# Side-chain choices in a minibinder against an alpha/beta hydrolase

The target is an alpha/beta hydrolase.

Target sequence: MRANSIGSYFTLLSFSGEPLEQCLLVSPLVDMERTIDNLMHWAGVTEERLEREKLIDTDFGQKLSWKYLSYVRSHRIDGWNTPTFILRAKKDELIDEDTVINFSNRFGCKLTVTNGGEHWFHTPEQLSILCQWEVQSLNQHNFN

Starting binder: RRILYFEPAPKKKGSPPFFFLDPDVKSKTDRELAEKALEVAREFFALPYESGDYVFYVYEKEI

All structures and binding outcomes here are computational predictions, and none has been measured.

## The first strand and its neighbours

The first design makes L4M/Y5V in the starting binder, which serves as the parent until something outperforms it. Binder L4 rests on target M1 and pairs its backbone with target R2, while binder Y5 lies against target R2 and hydrogen-bonds to target E134.

Predicted binding is about unchanged, so the parent stays. Binder M4 keeps the leucine's contacts, as one might expect where the backbone does the pairing. V5 no longer reaches target E134, but binder K61 forms a salt bridge there, which may compensate despite its proximity to the positive target R2.

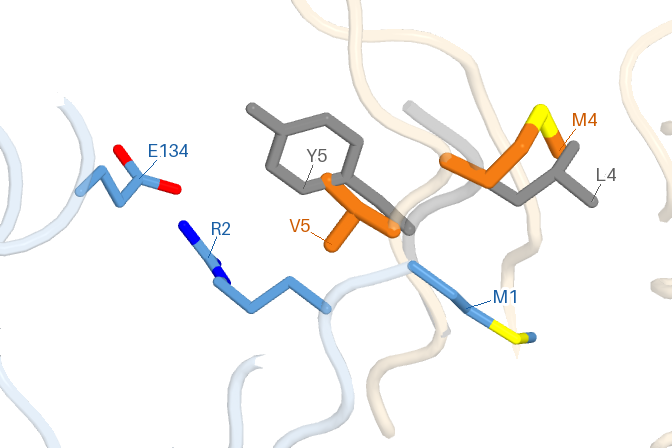
L4M/Y5V beside target M1, R2 and E134, with old side chains in gray, new ones in orange and target residues in blue. Here and below, any dashes link polar atoms that lie close in one sampled model; the text follows the consensus of the predictions, so the two can differ.

Next comes R1Q/F6L/K36E/F45L. Binder R1 hydrogen-bonds to target Q22 and N142, F6 sits against target A3, G7 and F10, K36 forms a salt bridge with target E18, and F45 touches target F10 and Y68.

The result is a predicted loss, with no reliable placement of the binder. Putting a carboxylate near target E18 could cause repulsion, though any of the edits may contribute.

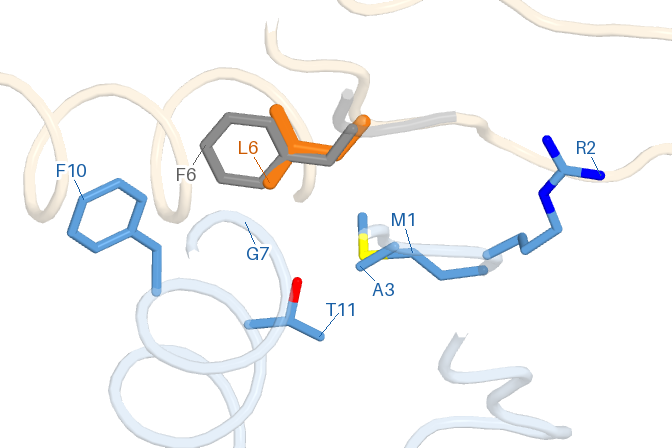
F6L among target residues including A3, G7 and F10.

Y5Q/A41L/L47E changes the tyrosine bonded to target E134, a helix alanine facing target F10 and a loop leucine against target K67.

The modelled interface deteriorates, and the new contacts are uncertain. Since the earlier design with Y5V holds level, crowding at binder position 41 or charge at 47 seems a likelier cause than losing the tyrosine.

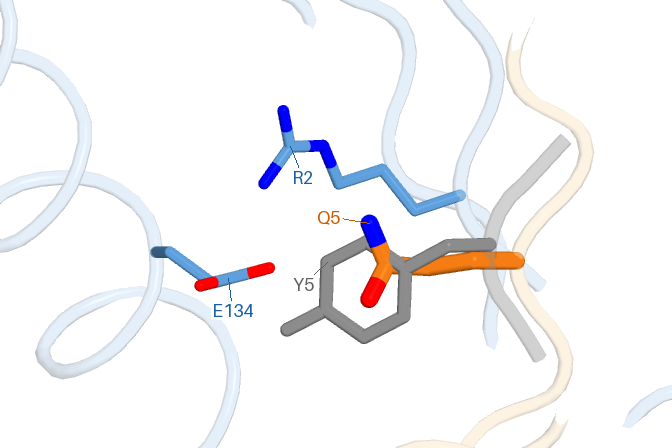
Y5Q next to target R2 and E134.

## The helix and strands around target F10

V40L/F44M alters only the helix. Binder V40 contacts target F10, L13 and S14, and binder F44 nestles among target I6, F10, Y68 and Y71.

The pair is predicted to diminish binding and gives no dependable pose. Both replacements are hydrophobic, so shape probably matters: a flexible methionine may be a poor substitute for a flat ring among aromatic neighbours.

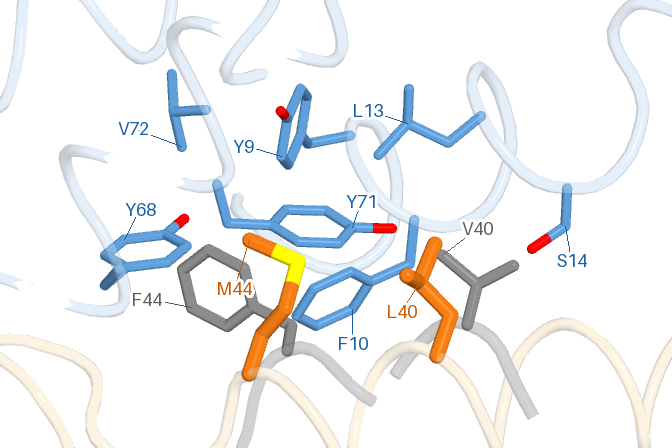
V40L/F44M with target F10, L13, Y68 and Y71.

In I3H/F6Y/E43H, the outgoing isoleucine touches target M1 and L138, the phenylalanine lies over target G7, and the glutamate hydrogen-bonds to target Y71.

A predicted loss follows. The geometry is unresolved, but both strand edits bring polar groups to largely nonpolar contacts, where burying them could be costly.

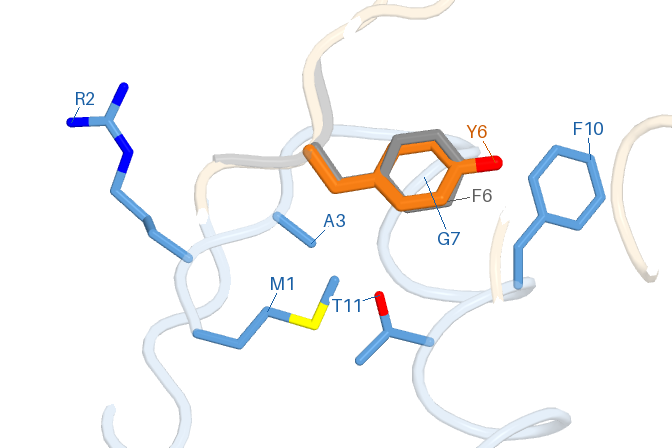
F6Y near target A3, G7, F10 and T11.

E7Q/E43P/F45M/F56H replaces the binder's salt-bridge partner for target R2, its hydrogen-bond partner for target Y71, and rings resting on target F10 and I6.

This combination is predicted to diminish binding, and its contacts cannot be assigned. Proline may disrupt the helix, since it lacks the backbone NH used in helical hydrogen bonds.

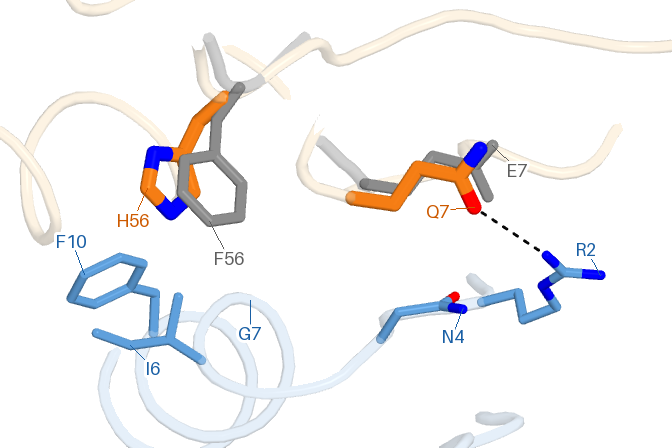
E7Q/F56H with target R2, N4, I6 and F10.

L33R/F44D/P48V/Y49I spans the helix and the following loop. Binder L33 leans on target F15 and L20, and F44 occupies the aromatic patch around target F10. Binder P48 has no steady partner, while Y49 just grazes target Y68.

The modelled interface deteriorates, leaving no trustworthy pose. Placing charges on hydrophobic surfaces is a plausible cause.

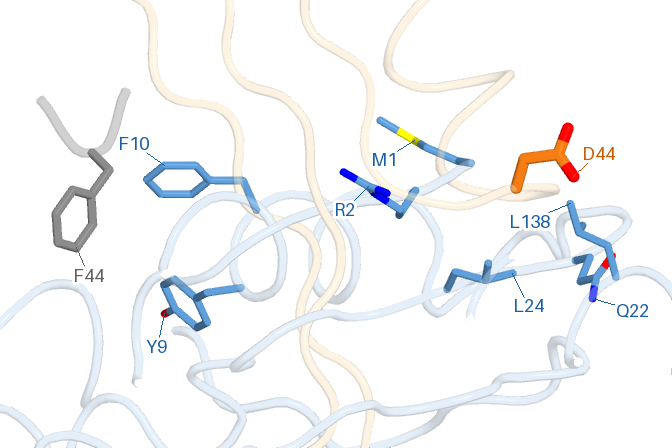
F44D, with the variant overlaid on the parent's pose, shown with target M1, Y9, F10 and L24.

F6I/A37Y/Y49M changes the strand ring over target G7, the helix alanine against target F15 and the loop tyrosine skimming target Y68.

Predicted binding stays roughly level, and the edits are not kept. The pose is too uncertain to explain this. Each edit may be tolerated, or a benefit from one may hide a cost from another.

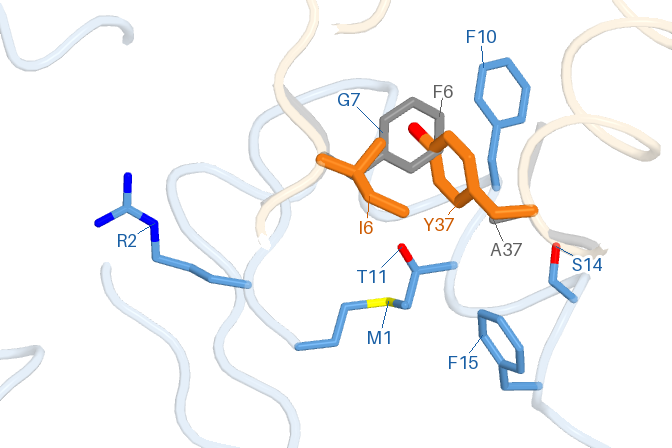
F6I/A37Y amid target M1, G7, F10 and F15.

With K36M/A37H/F44M, the binder swaps the lysine paired with target E18, the alanine on target F15 and the ring contacting target F10, Y68 and Y71.

The outcome is a predicted loss without a settled pose. F44M now appears in two weaker-ranked designs, which casts suspicion on it, although methionine at 36 also cannot form the salt bridge.

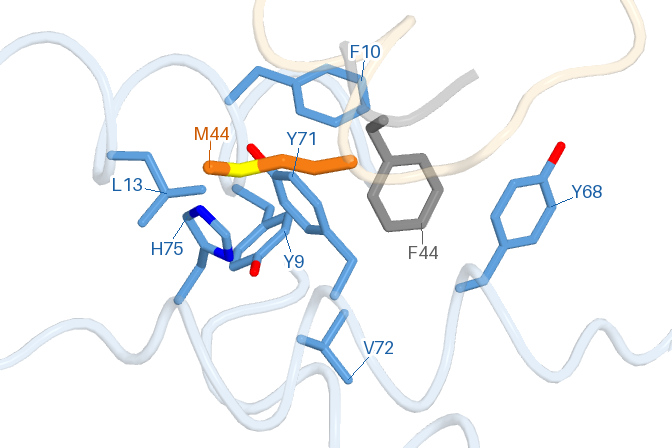
F44M, superimposed on the parent's pose, near target F10, Y68 and Y71.

L33S/V40A/E50D/I63V shortens every side chain it changes. Binder L33 meets target F15 and L20, V40 meets target F10, L13 and S14, E50 pairs with target K63, and I63 touches target L138.

The trimming is predicted to diminish binding. No new contacts can be trusted, and the blame cannot be divided. L33S is the sharpest chemical change and may leave its hydrophobic partners uncovered.

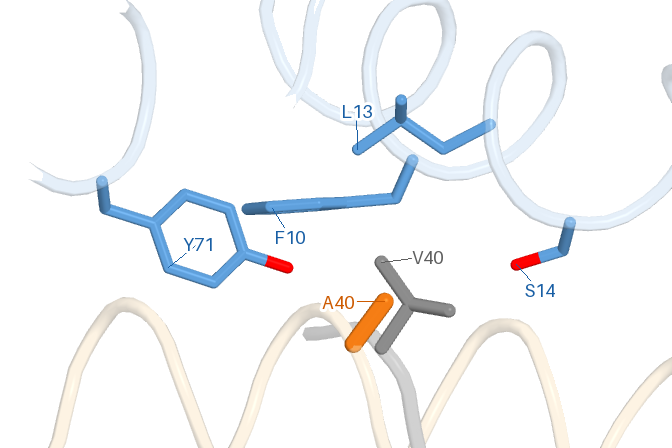
V40A facing target F10, L13, S14 and Y71.

K36R/A37G/F44D/L47D edits binder residues that contact target E18, F15, the aromatic patch and K67, respectively.

Here the modelled interface deteriorates, with the binder's position left unclear. Aspartate would be costly to strip of water among aromatic rings, and glycine may loosen the helix.

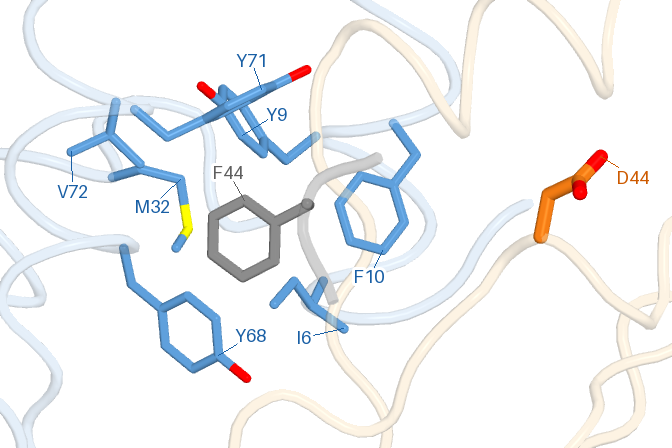
F44D, placed on the parent's pose, with target I6, F10, Y68 and Y71.

K36H/A37S/E43M changes the helix residues that meet target E18, F15 and Y71, in that order.

It brings a predicted loss and no well-defined complex. Mostly neutral histidine is probably a poor stand-in for lysine in a salt bridge, and methionine is unlikely to reproduce the glutamate's hydrogen bond.

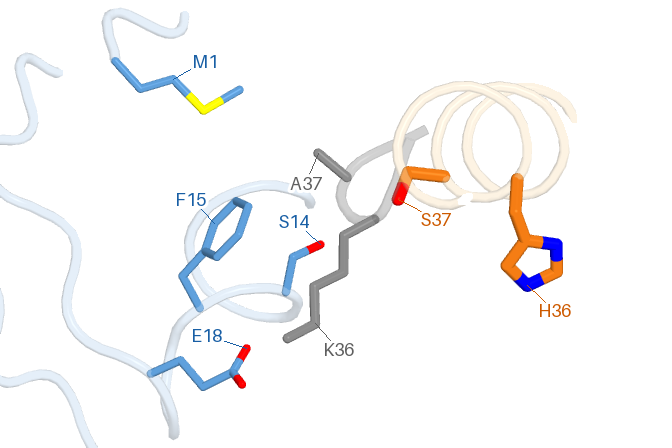
K36H/A37S, overlaid on the parent's pose, beside target M1, S14, F15 and E18.

I3F/L4Q/F44I replaces the strand residues lying on target M1, along with the helix ring in the aromatic patch.

These edits are predicted to diminish binding, again without a reliable pose. Designs carrying methionine, aspartate or isoleucine at binder position 44 all fall behind, suggesting that the ring matters, though it is never changed alone.

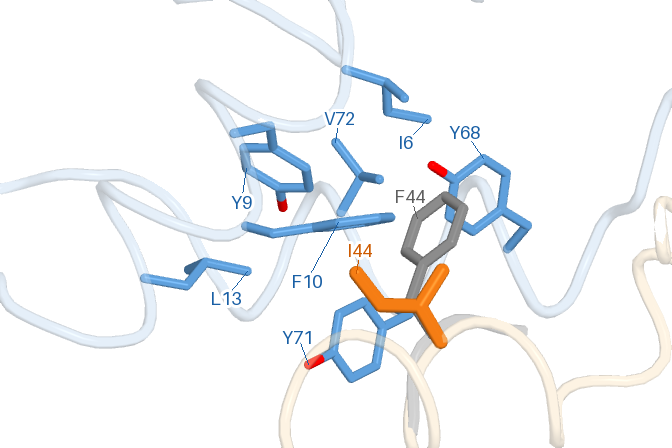
F44I surrounded by target I6, F10, Y68 and Y71.

K13P/A37I changes a loop lysine with no persistent target contact and the small helix residue touching target F15.

The modelled interface improves, and this design becomes the parent. Binder I37 keeps target F15 and also reaches target M1, F10 and T11, so it probably fills space that alanine leaves empty. Binder P13 gains no steady contact, though it could help by stiffening the loop.

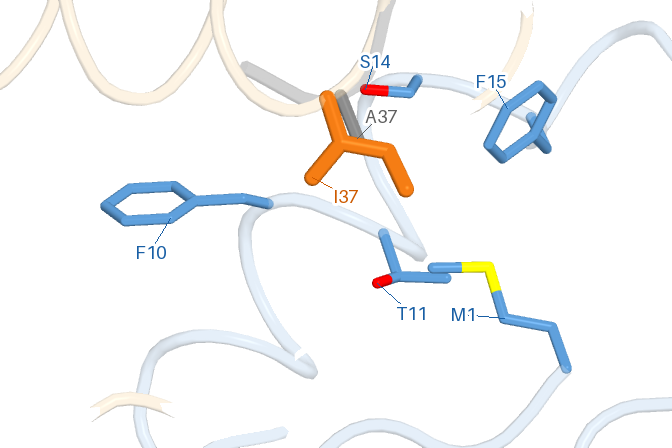
A37I among target M1, F10, T11 and F15.

## The loop and strands near target I6 and W120

P8A/S51N/I63V comes next. In the current parent, binder P8 rests against target N4 and I6, S51 has no stable partner, and I63 touches target L138.

The predicted gain is large, and all three edits carry forward. Binder A8 makes a backbone hydrogen bond to target N4, N51 brushes target Y68, and V63 retains target L138. Elsewhere, binder I37 settles against target T11 and Y54 against target I6, while F6 loses its backbone pairing with target N4. Alanine supplies the backbone NH that proline lacks, which may let the strand seat better, but its share of the gain is not isolated.

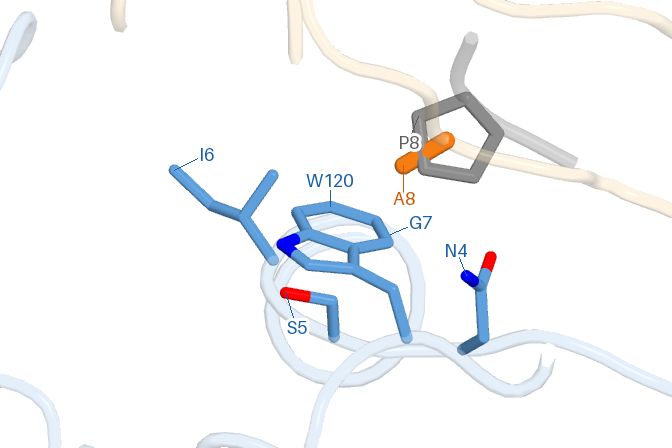
P8A beside target N4, I6 and W120.

In V40A/Y49P/Y54W/V58A, the outgoing V40 touches target F10 and L13, and Y49 touches target L55. Binder Y54 lies against target I6 and W120 and hydrogen-bonds to target Q62, while V58 makes no lasting target contact.

The set is predicted to boost binding and is kept. Binder P49 contacts target L55, K63 and Y68, and neighbouring P48 gains a backbone hydrogen bond to target S65. W54 holds target I6 and W120 without the bond to Q62, A40 keeps only target F10, and binder F44 lets go of target I6. A better-seated loop and a broader ring may outweigh those losses. V40A evidently can be accommodated, despite its presence in an earlier predicted loss.

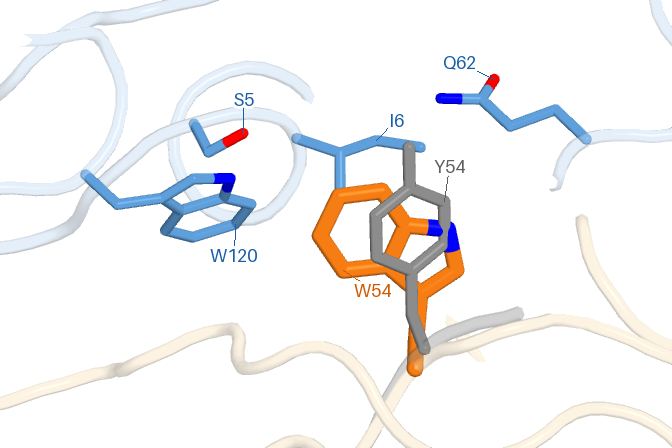
Y54W with target S5, I6, Q62 and W120.

## The interface as a whole

The best design carries P8A/K13P/A37I/V40A/Y49P/S51N/Y54W/V58A/I63V. It shows a large predicted gain over the start, and its interface is modelled with confidence.

Final binder: RRILYFEAAPKKPGSPPFFFLDPDVKSKTDRELAEKILEAAREFFALPPENGDWVFYAYEKEV

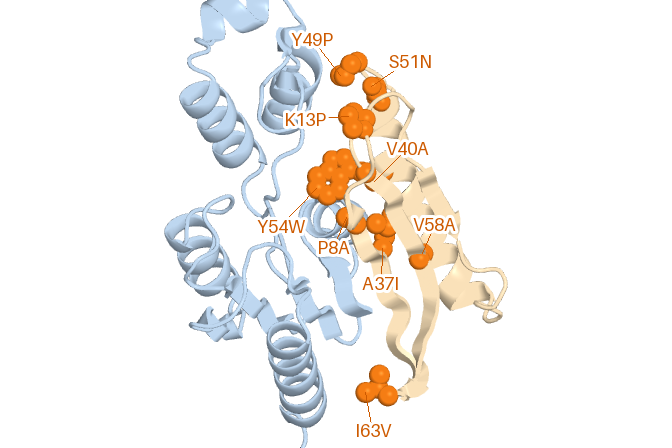
The final complex, with the target in pale blue, the binder in pale orange and side chains that differ from the start as orange spheres.

The predictions favor a binder strand that hydrogen-bonds through its backbone to target R2 and N4, with alanine rather than proline at position 8. Aliphatic residues at binder positions 3 and 63 cover target L138, while positions 4 and 5 appear to allow some variation.

On the binder's helix, they favor a hydrophobic face over target F10 and F15: leucine at 33, isoleucine at 37, small residues at 40 and 41, and phenylalanines at 44 and 45. Beyond it, binder L47, P48 and P49 fit against the surface formed by target L55, K67 and Y68, and aromatic residues at 54 and 56 cover target I6, with W54 also reaching target W120. Polar contacts complete the site, joining binder R1, E7, K36 and E43 to target E21, R2, E18 and Y71, respectively.

Because every edit is tested in company, the cautions are inferences. The predictions argue against giving up the ring at binder position 44, putting charged or small polar residues on the helix's hydrophobic face, removing the positive charge at 36, and introducing proline or glycine into the helix.